Q: What surface of the target does this binder cover?

A: A patch of helices and neighboring loops, with hydrophobic side chains bordered by polar and charged ones, on a contact-dependent growth inhibition system immunity protein from Nocardioidaceae. The structures and outcomes here are all computed estimates, not measurements.

Q: The target sequence is: MARDRIQELPRKSLSQLEGDDWGDAPDGATPLIKKVHALRHKPVSDLSDEDLRLLLGQGEGLQWLVPIALERLELDPCASGDMAPGALREQVARVSAEYWQRHAAERTRLESVPGCDEE

The starting minibinder, 72 residues long, is: MKIKELVKLIKDPKKRELAEKYYKKYGDSSRARLYIFALVAKELGLLLDEKFELSFDIEDIEKYIEKLVKKQ

Here is the predicted structure of the unmutated complex.
């Protein structure tokens, strides 16, 4: 098996993976819009837990970001970014039903992640 | 909520024209939805604090907007 093209994906941004560079944020862009534009240029492997939560909340890049978020949650079910403990898991759980219809194995992975214990 | 429905929530004519321009240029896309949603949120006075804005989940805010519209 050649060195997998999948192993090279973490160094690519969403802009590169989707082949769709949004360029600069439009004039008068709000903080959220500016952040999404910036995060779309960041290598997906470098996205923080908060970056993932934010992008998932906007429905951005699900096919690339859901697997990454699941790996994070399997190591730390309480991953939160800047929000309350467990916020990343909560955000992943809110991903659209259309996504889960095409990715049932990932749904099962999410369901296997323990609930966050705040202790 | 469809993007066309979001555009109709914008009462300021200049913001509505901008939202229609985004929809025409980008179609029914996440990019258009992000931009138009920000215009709607601004119209409703929801963009008071950067940290609050960065916490927005598109489905939660759509539900909130629908609740506000129905209350009228």
């Amino acid at each position: 098996m050649a060195r997998d093209r999948i192993q090279e994906l973490p160094r690519k941004s969403l802009s590169q993976l989707e082949g769709d560079d949004w360029g600069d944020a439009p004039d008068g862009a709000t903080p959220l819009i500016k952040k999404v534009h910036a995060l779309r240029h960041k290598p997906v492997s470098d996205l923080s837990d908060e970056d993932l939560r934010l992008l998932l909340g906007q429905g951005e890049g699900l096919q690339w970001l859901v697997p990454i978020a699941l790996e994070r949650l399997e190591l730390d079910p309480c991953a939160s970014g800047d929000m309350a403990p467990g916020a990343l898991r909560e955000q992943v759980a809110r991903v659209s039903a259309e996504y889960w219809q095409r990715h049932a194995a990932e749904r099962t992975r999410l369901e296997s992640v323990p609930g966050c214990d705040e202790e | 909520m469809k993007i066309k429905e979001l555009v109709k929530l914008i009462k300021d004519p200049k913001k509505r024209e901008l939202a229609e321009k985004y929809y025409k240029k980008y179609g029914d896309s996440s990019r258009a939805r992000l931009y138009i949603f920000a215009l709607v949120a601004k119209e409703l006075g929801l963009l008071l604090d950067e940290k609050f804005e960065l916490s927005f989940d598109i489905e939660d805010i759509e539900k909130y907007i629908e609740k506000l519209v129905k209350k009228q």

With that as the working design, does L54F improve or worsen binding?

A: Neither; the prediction is neutral, so leucine stays. Binder Leu54, in helix 4, rests against target Leu32 and Leu54, and its backbone hydrogen-bonds to target Arg53. Phenylalanine keeps all this and also reaches target Pro31 and Lys35, without evident benefit.

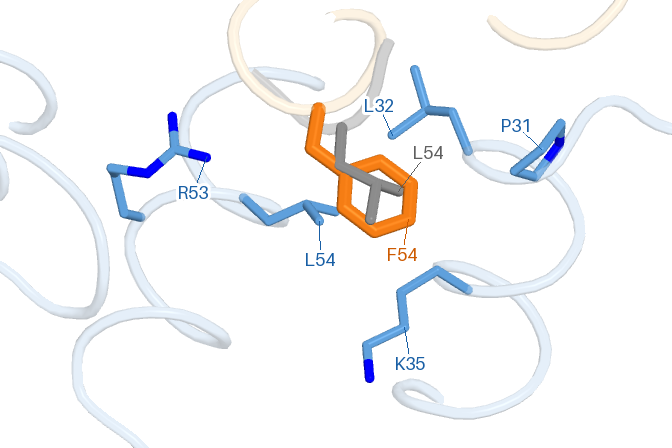
L54F is shown near target Pro31, Leu32, Lys35 and Leu54, with the old side chain gray, the new one orange and target residues blue. These views use one predicted model apiece and draw its polar contacts as dashes; the text goes by what most predictions agree on, which may be fewer bonds.

Q: Does L34Q/D57A strengthen the binder's hold?

A: No, predicted binding stays roughly where it was, and the pair is dropped. In helix 3, binder Leu34 nestles among target Trp22, Leu32, Ile33 and Val36; glutamine instead hydrogen-bonds to target Glu60. Binder Asp57, in a loop, hydrogen-bonds to target Gln91 and forms a salt bridge with target Arg94, whereas alanine just touches target Gly57. New contacts elsewhere, with target Pro26, Thr30 and Arg53, may offset the losses.

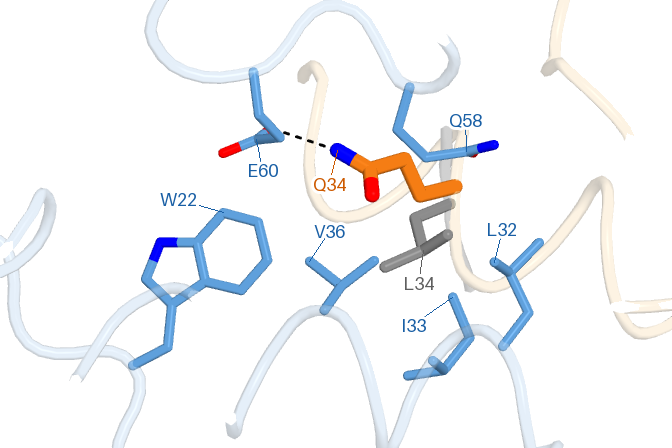
L34Q is shown with target Trp22, Leu32, Ile33, Val36 and Glu60.

Q: True or false: L34F/A38E binds less tightly than the working design.

A: True, far less tightly by prediction, with no reliable bound arrangement. Binder Leu34 and Ala38 both touch target Ile33 from helix 3. A bulky ring might crowd this hydrophobic patch and a charge might suit it poorly, but their effects cannot be separated.

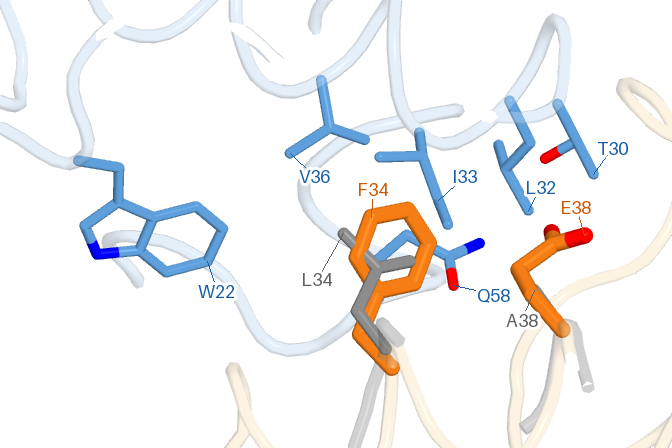
L34F/A38E is shown with target Trp22, Leu32 and Ile33.

Q: Does Y35S/A38W tend to improve or spoil binding?

A: It tends to spoil predicted binding. Binder Tyr35, in helix 3, lies against target Pro26, Ile33 and His37 and hydrogen-bonds to the histidine; serine hardly reaches them. Binder Trp38 meets target Leu32 and Ile33 and hydrogen-bonds to target Gln58, while binder Leu34, Leu54 and Asp57 lose contacts. Either swap could be responsible.

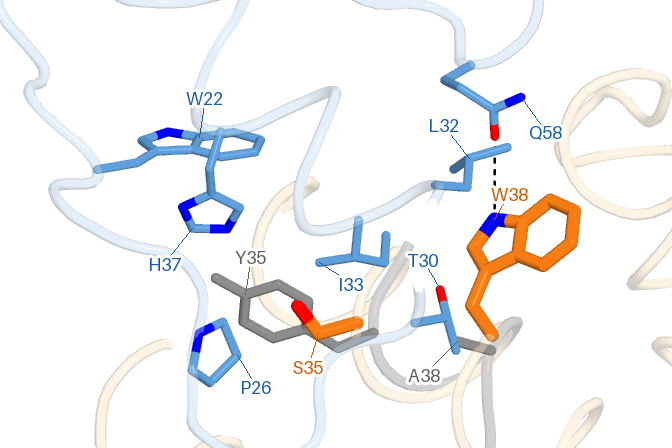
Y35S/A38W is shown with target Pro26, Ile33, His37 and Gln58.

Q: Does the R31V design gain or lose affinity?

A: It loses a great deal of predicted affinity. Binder Arg31, in helix 3, lies along target Trp22 and hydrogen-bonds to its backbone. With valine, the binder cannot be placed dependably, plausibly because this short side chain has neither the reach nor a hydrogen-bond donor.

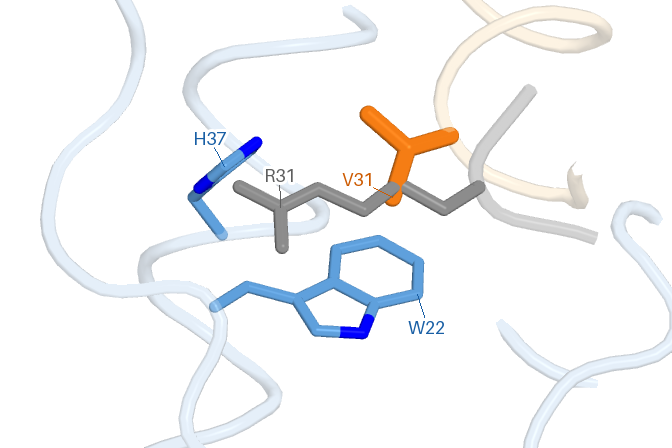
R31V is shown with target Trp22 and His37.

Q: Can you tell me whether K51W/F56Y improves or worsens binding?

A: Neither is predicted, so the working design stands. Binder position 51, in helix 4, has no lasting target contact either way. Binder Phe56, in the loop, hydrogen-bonds through its backbone to target Gln58, which the tyrosine only grazes. Some packing elsewhere goes too, so the contacts do not explain the tie.

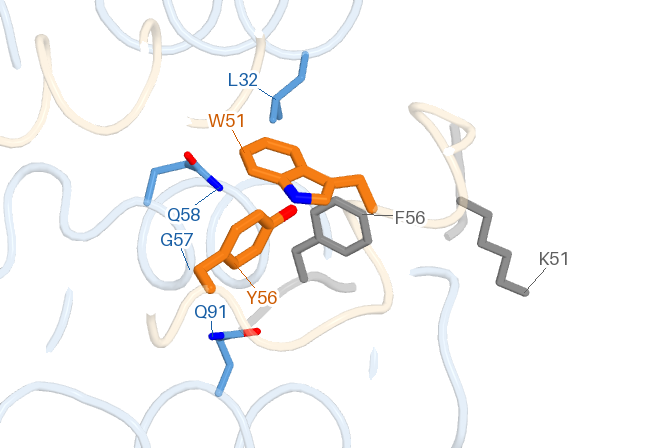
K51W/F56Y is shown near target Gly57 and Gln58, with the old binder laid onto the new pose.

Q: Does S30P/E53R strengthen the hold on the target?

A: No, modelled binding gets much weaker, with no trustworthy placement. Binder Ser30 hydrogen-bonds to target Glu60, and binder Glu53, in helix 4, to target Thr30 and the backbone of target Leu32. Proline removes the hydroxyl and may disturb helix 3, while arginine cannot accept hydrogen bonds as glutamate does. Either could account for it.

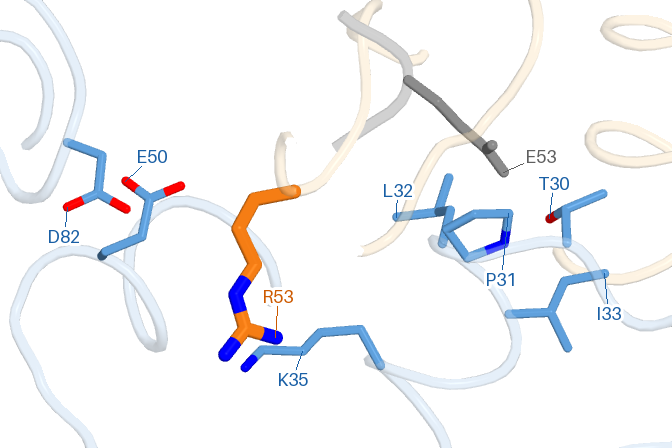
E53R is shown near target Thr30, Pro31 and Leu32, with the variant laid onto the earlier design's pose.

Q: True or false: K25E/S55A binds less tightly than the working design.

A: False; computed binding is roughly equal, and neither swap is kept. Binder position 25, in helix 2, makes no steady contact. At the end of helix 4, binder Ala55 settles against target Met83, which serine only brushes. Binder Glu59 also gains a salt bridge to target Arg94, to no clear advantage.

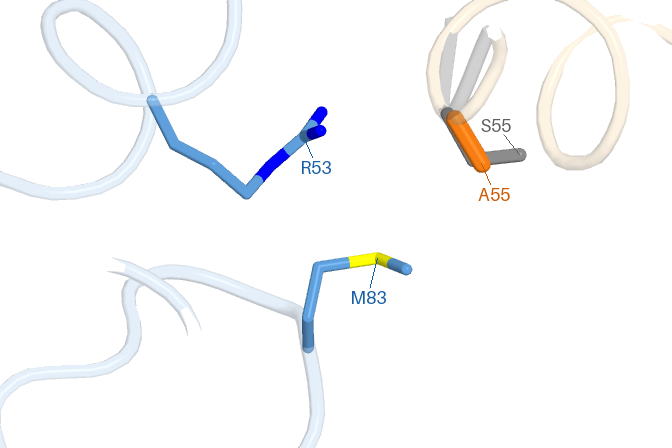
S55A is shown with target Arg53 and Met83.

Q: Would L54I tend to improve binding or spoil it?

A: It is expected to spoil it. Binder Ile54 retains the contacts with target Arg53 and Leu54 but loses target Leu32. Leucine and phenylalanine both reach that residue, suggesting that a side chain branching close to the backbone fits less well.

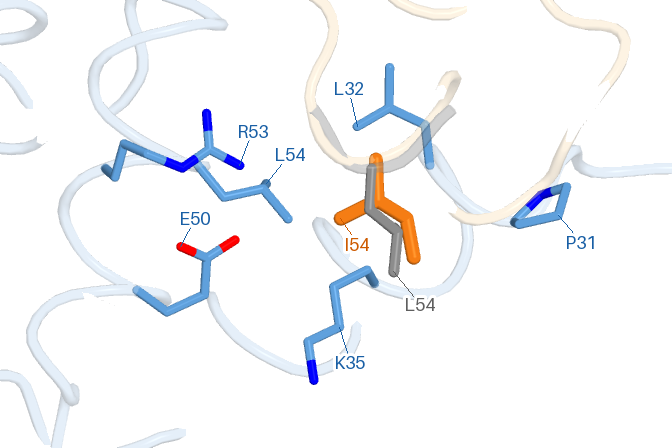
L54I is shown with target Leu32, Arg53 and Leu54.

Q: Tell me whether K8E/Y64L gains or loses affinity.

A: Neither; predicted affinity is about unchanged, and the pair is set aside. These binder positions, in helices 1 and 5, have no consistent target contact before or after, which probably explains their tolerance.

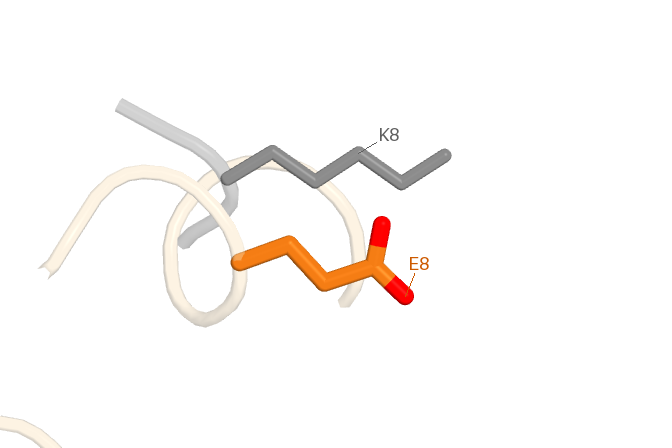
K8E is shown with no target residue close enough to draw.

Q: Does L34Y/I58Q improve or worsen binding?

A: It worsens predicted binding greatly, leaving the complex uncertain. Tyrosine may be too large for binder Leu34's niche. Binder Ile58, in helix 5, makes a backbone-to-backbone hydrogen bond with target Gly57. Glutamine could in principle keep that bond, but neither swap can be singled out.

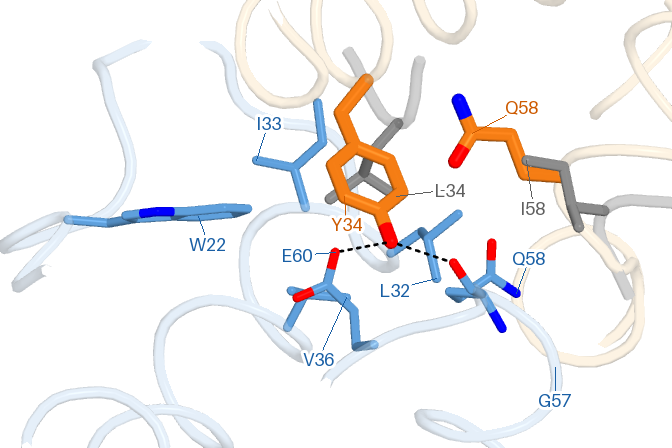
L34Y/I58Q is shown with target Leu32, Ile33, Val36 and Gly57.

Q: Does D60E strengthen the binder's grip?

A: Yes, predicted binding strengthens, and this becomes the working design. Binder Asp60, in helix 5, forms a salt bridge with target Arg94. Glutamate preserves the bridge and also leans against the arginine, perhaps thanks to its extra methylene. Binder Ile58 gains contact with target Gln58 as well.

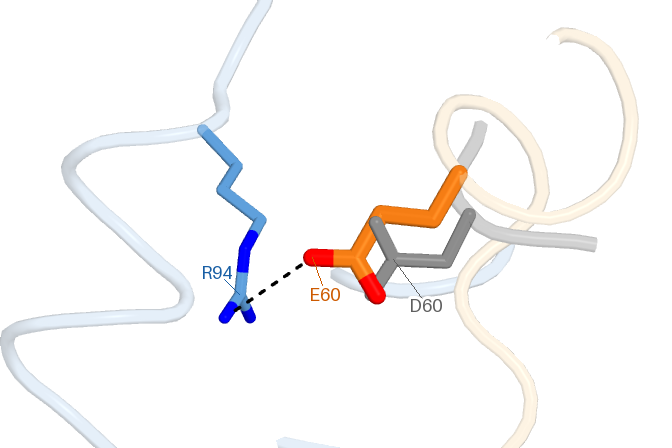
D60E is shown with target Arg94.

Q: True or false: adding F52E/F56L makes the working design bind less tightly.

A: False; it is predicted to bind more tightly, and both swaps are carried forward. Binder position 52, in helix 4, has no steady target contact either way, and binder Leu56 keeps the backbone hydrogen bond to target Gln58. Binder Asp57 now touches target Gly57, but binder Glu60 lets go of target Arg94. These contacts leave the gain unexplained.

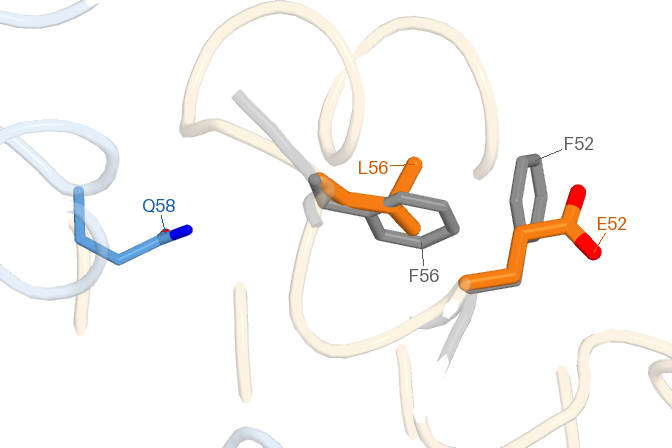
F52E/F56L is shown with target Gln58.

Q: Does L39I tend to help or spoil binding?

A: It seems to do neither in the prediction, so leucine remains. Although binder position 39 belongs to helix 3, neither isomer engages the target steadily.

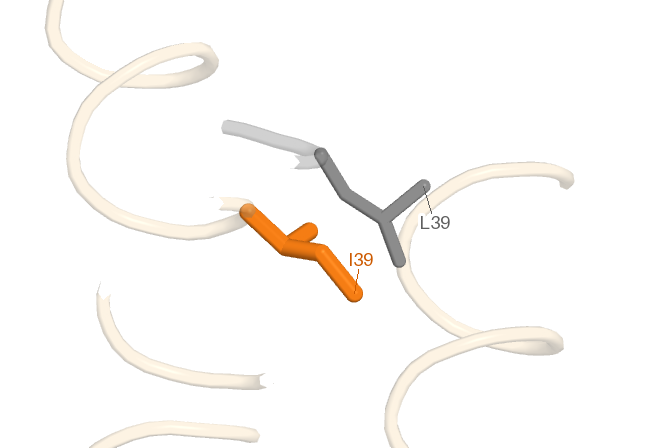
L39I is shown with no target residue near enough to draw.

Q: Does L34V gain or lose affinity?

A: It loses heavily in computed affinity. Binder Leu34 now contacts target Leu32, Ile33 and Val36; valine gives these up for target Trp22 and Glu60. The shorter side chain probably underfills the hydrophobic patch. Glutamine also leaves that patch in the neutral L34Q/D57A design, but its hydrogen bond or its partner swap may compensate.

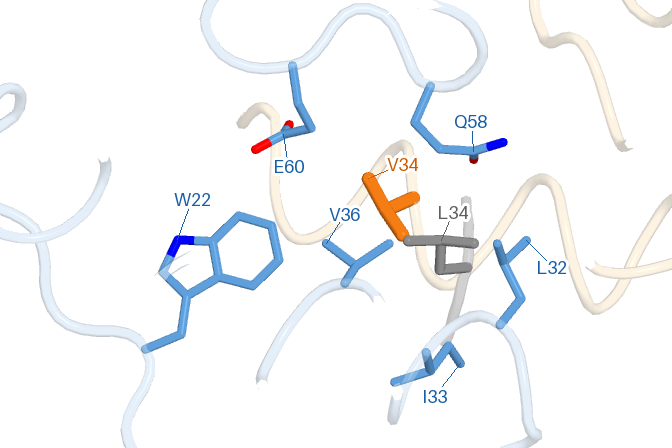
L34V is shown with target Trp22, Leu32, Ile33, Val36 and Glu60.

Q: Can you tell me whether D57S improves or worsens binding?

A: It worsens modelled binding. Binder Ser57 still touches target Gly57 but lacks aspartate's salt bridge to target Arg94. Alanine is tolerated here alongside L34Q, so the bridge may matter more now that binder position 60 no longer holds that arginine.

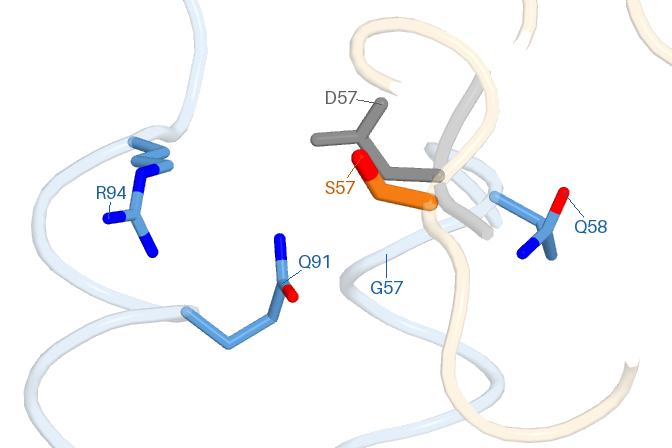
D57S is shown with target Gly57, Gln91 and Arg94.

Q: Does Y35L strengthen binding?

A: No, predicted binding gets far weaker. Leucine keeps binder Tyr35's contact with target Pro26 but loses target Ile33 and the hydrogen bond to target His37. Binder Leu34 also slips off target Leu32. Together with the serine design, this suggests the site favors a long aromatic side chain with a polar tip.

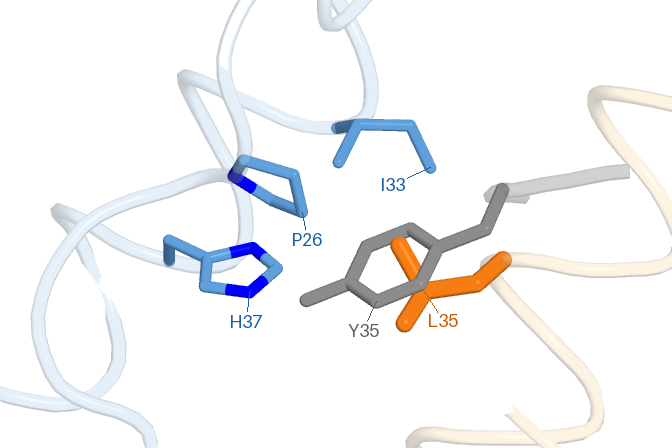
Y35L is shown with target Pro26, Ile33 and His37.

Q: True or false: E43D/S55A binds less tightly than the working design.

A: True, according to the prediction. Binder position 43, in helix 3, makes no lasting target contact. Binder Ser55 now rests on target Met83, which alanine only skims, and new bonds elsewhere to target Gly28 and Arg94 do not rescue the design. Since S55A is neutral alongside K25E, aspartate's weaker helix preference or the changed background may contribute.

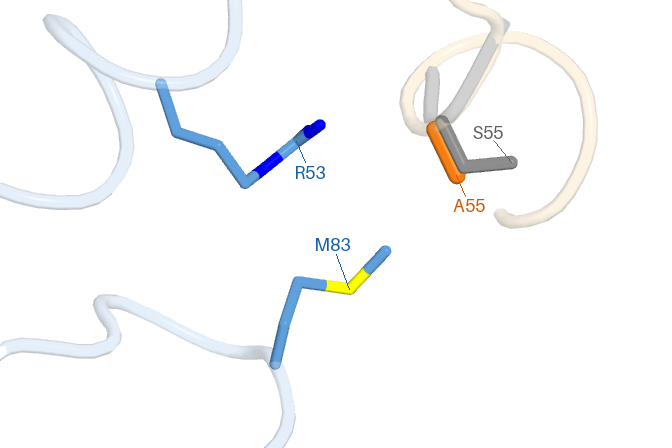
S55A is shown with target Arg53 and Met83.

Q: Which design is best overall?

A: The one carrying F52E/F56L/D60E, predicted to bind far better than the start, with a confidently modelled interface: MKIKELVKLIKDPKKRELAEKYYKKYGDSSRARLYIFALVAKELGLLLDEKEELSLDIEEIEKYIEKLVKKQ

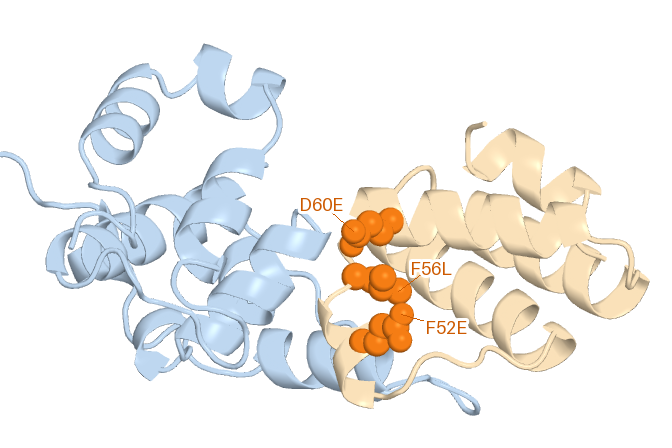
The final complex is shown with the target pale blue, the binder pale orange and the F52E/F56L/D60E side chains as orange spheres.

Q: What does this target want from a binder?

A: In binder helix 3, the predictions favor Arg31 reaching target Trp22, Leu34 filling the patch at target Leu32, Ile33 and Val36, and Tyr35 spanning target Pro26, Ile33 and His37. Binder Ser30 and Glu53 supply flanking hydrogen bonds, though they are only changed together. Binder position 54 suits leucine or phenylalanine, both of which reach target Leu32.

Farther along, binder positions 56 and 58 hydrogen-bond through their backbones, and an acidic partner for target Arg94 appears useful, supplied in the end by binder Asp57. Binder Glu60 and the Glu52/Leu56 pair are favored too, although the final contacts do not show why.

The predictions disfavor valine at binder positions 31 and 34, leucine at 35, isoleucine at 54 and serine at 57. Aromatics at 34, glutamate at 38, proline at 30 and arginine at 53 also look risky, though that evidence comes only from paired swaps.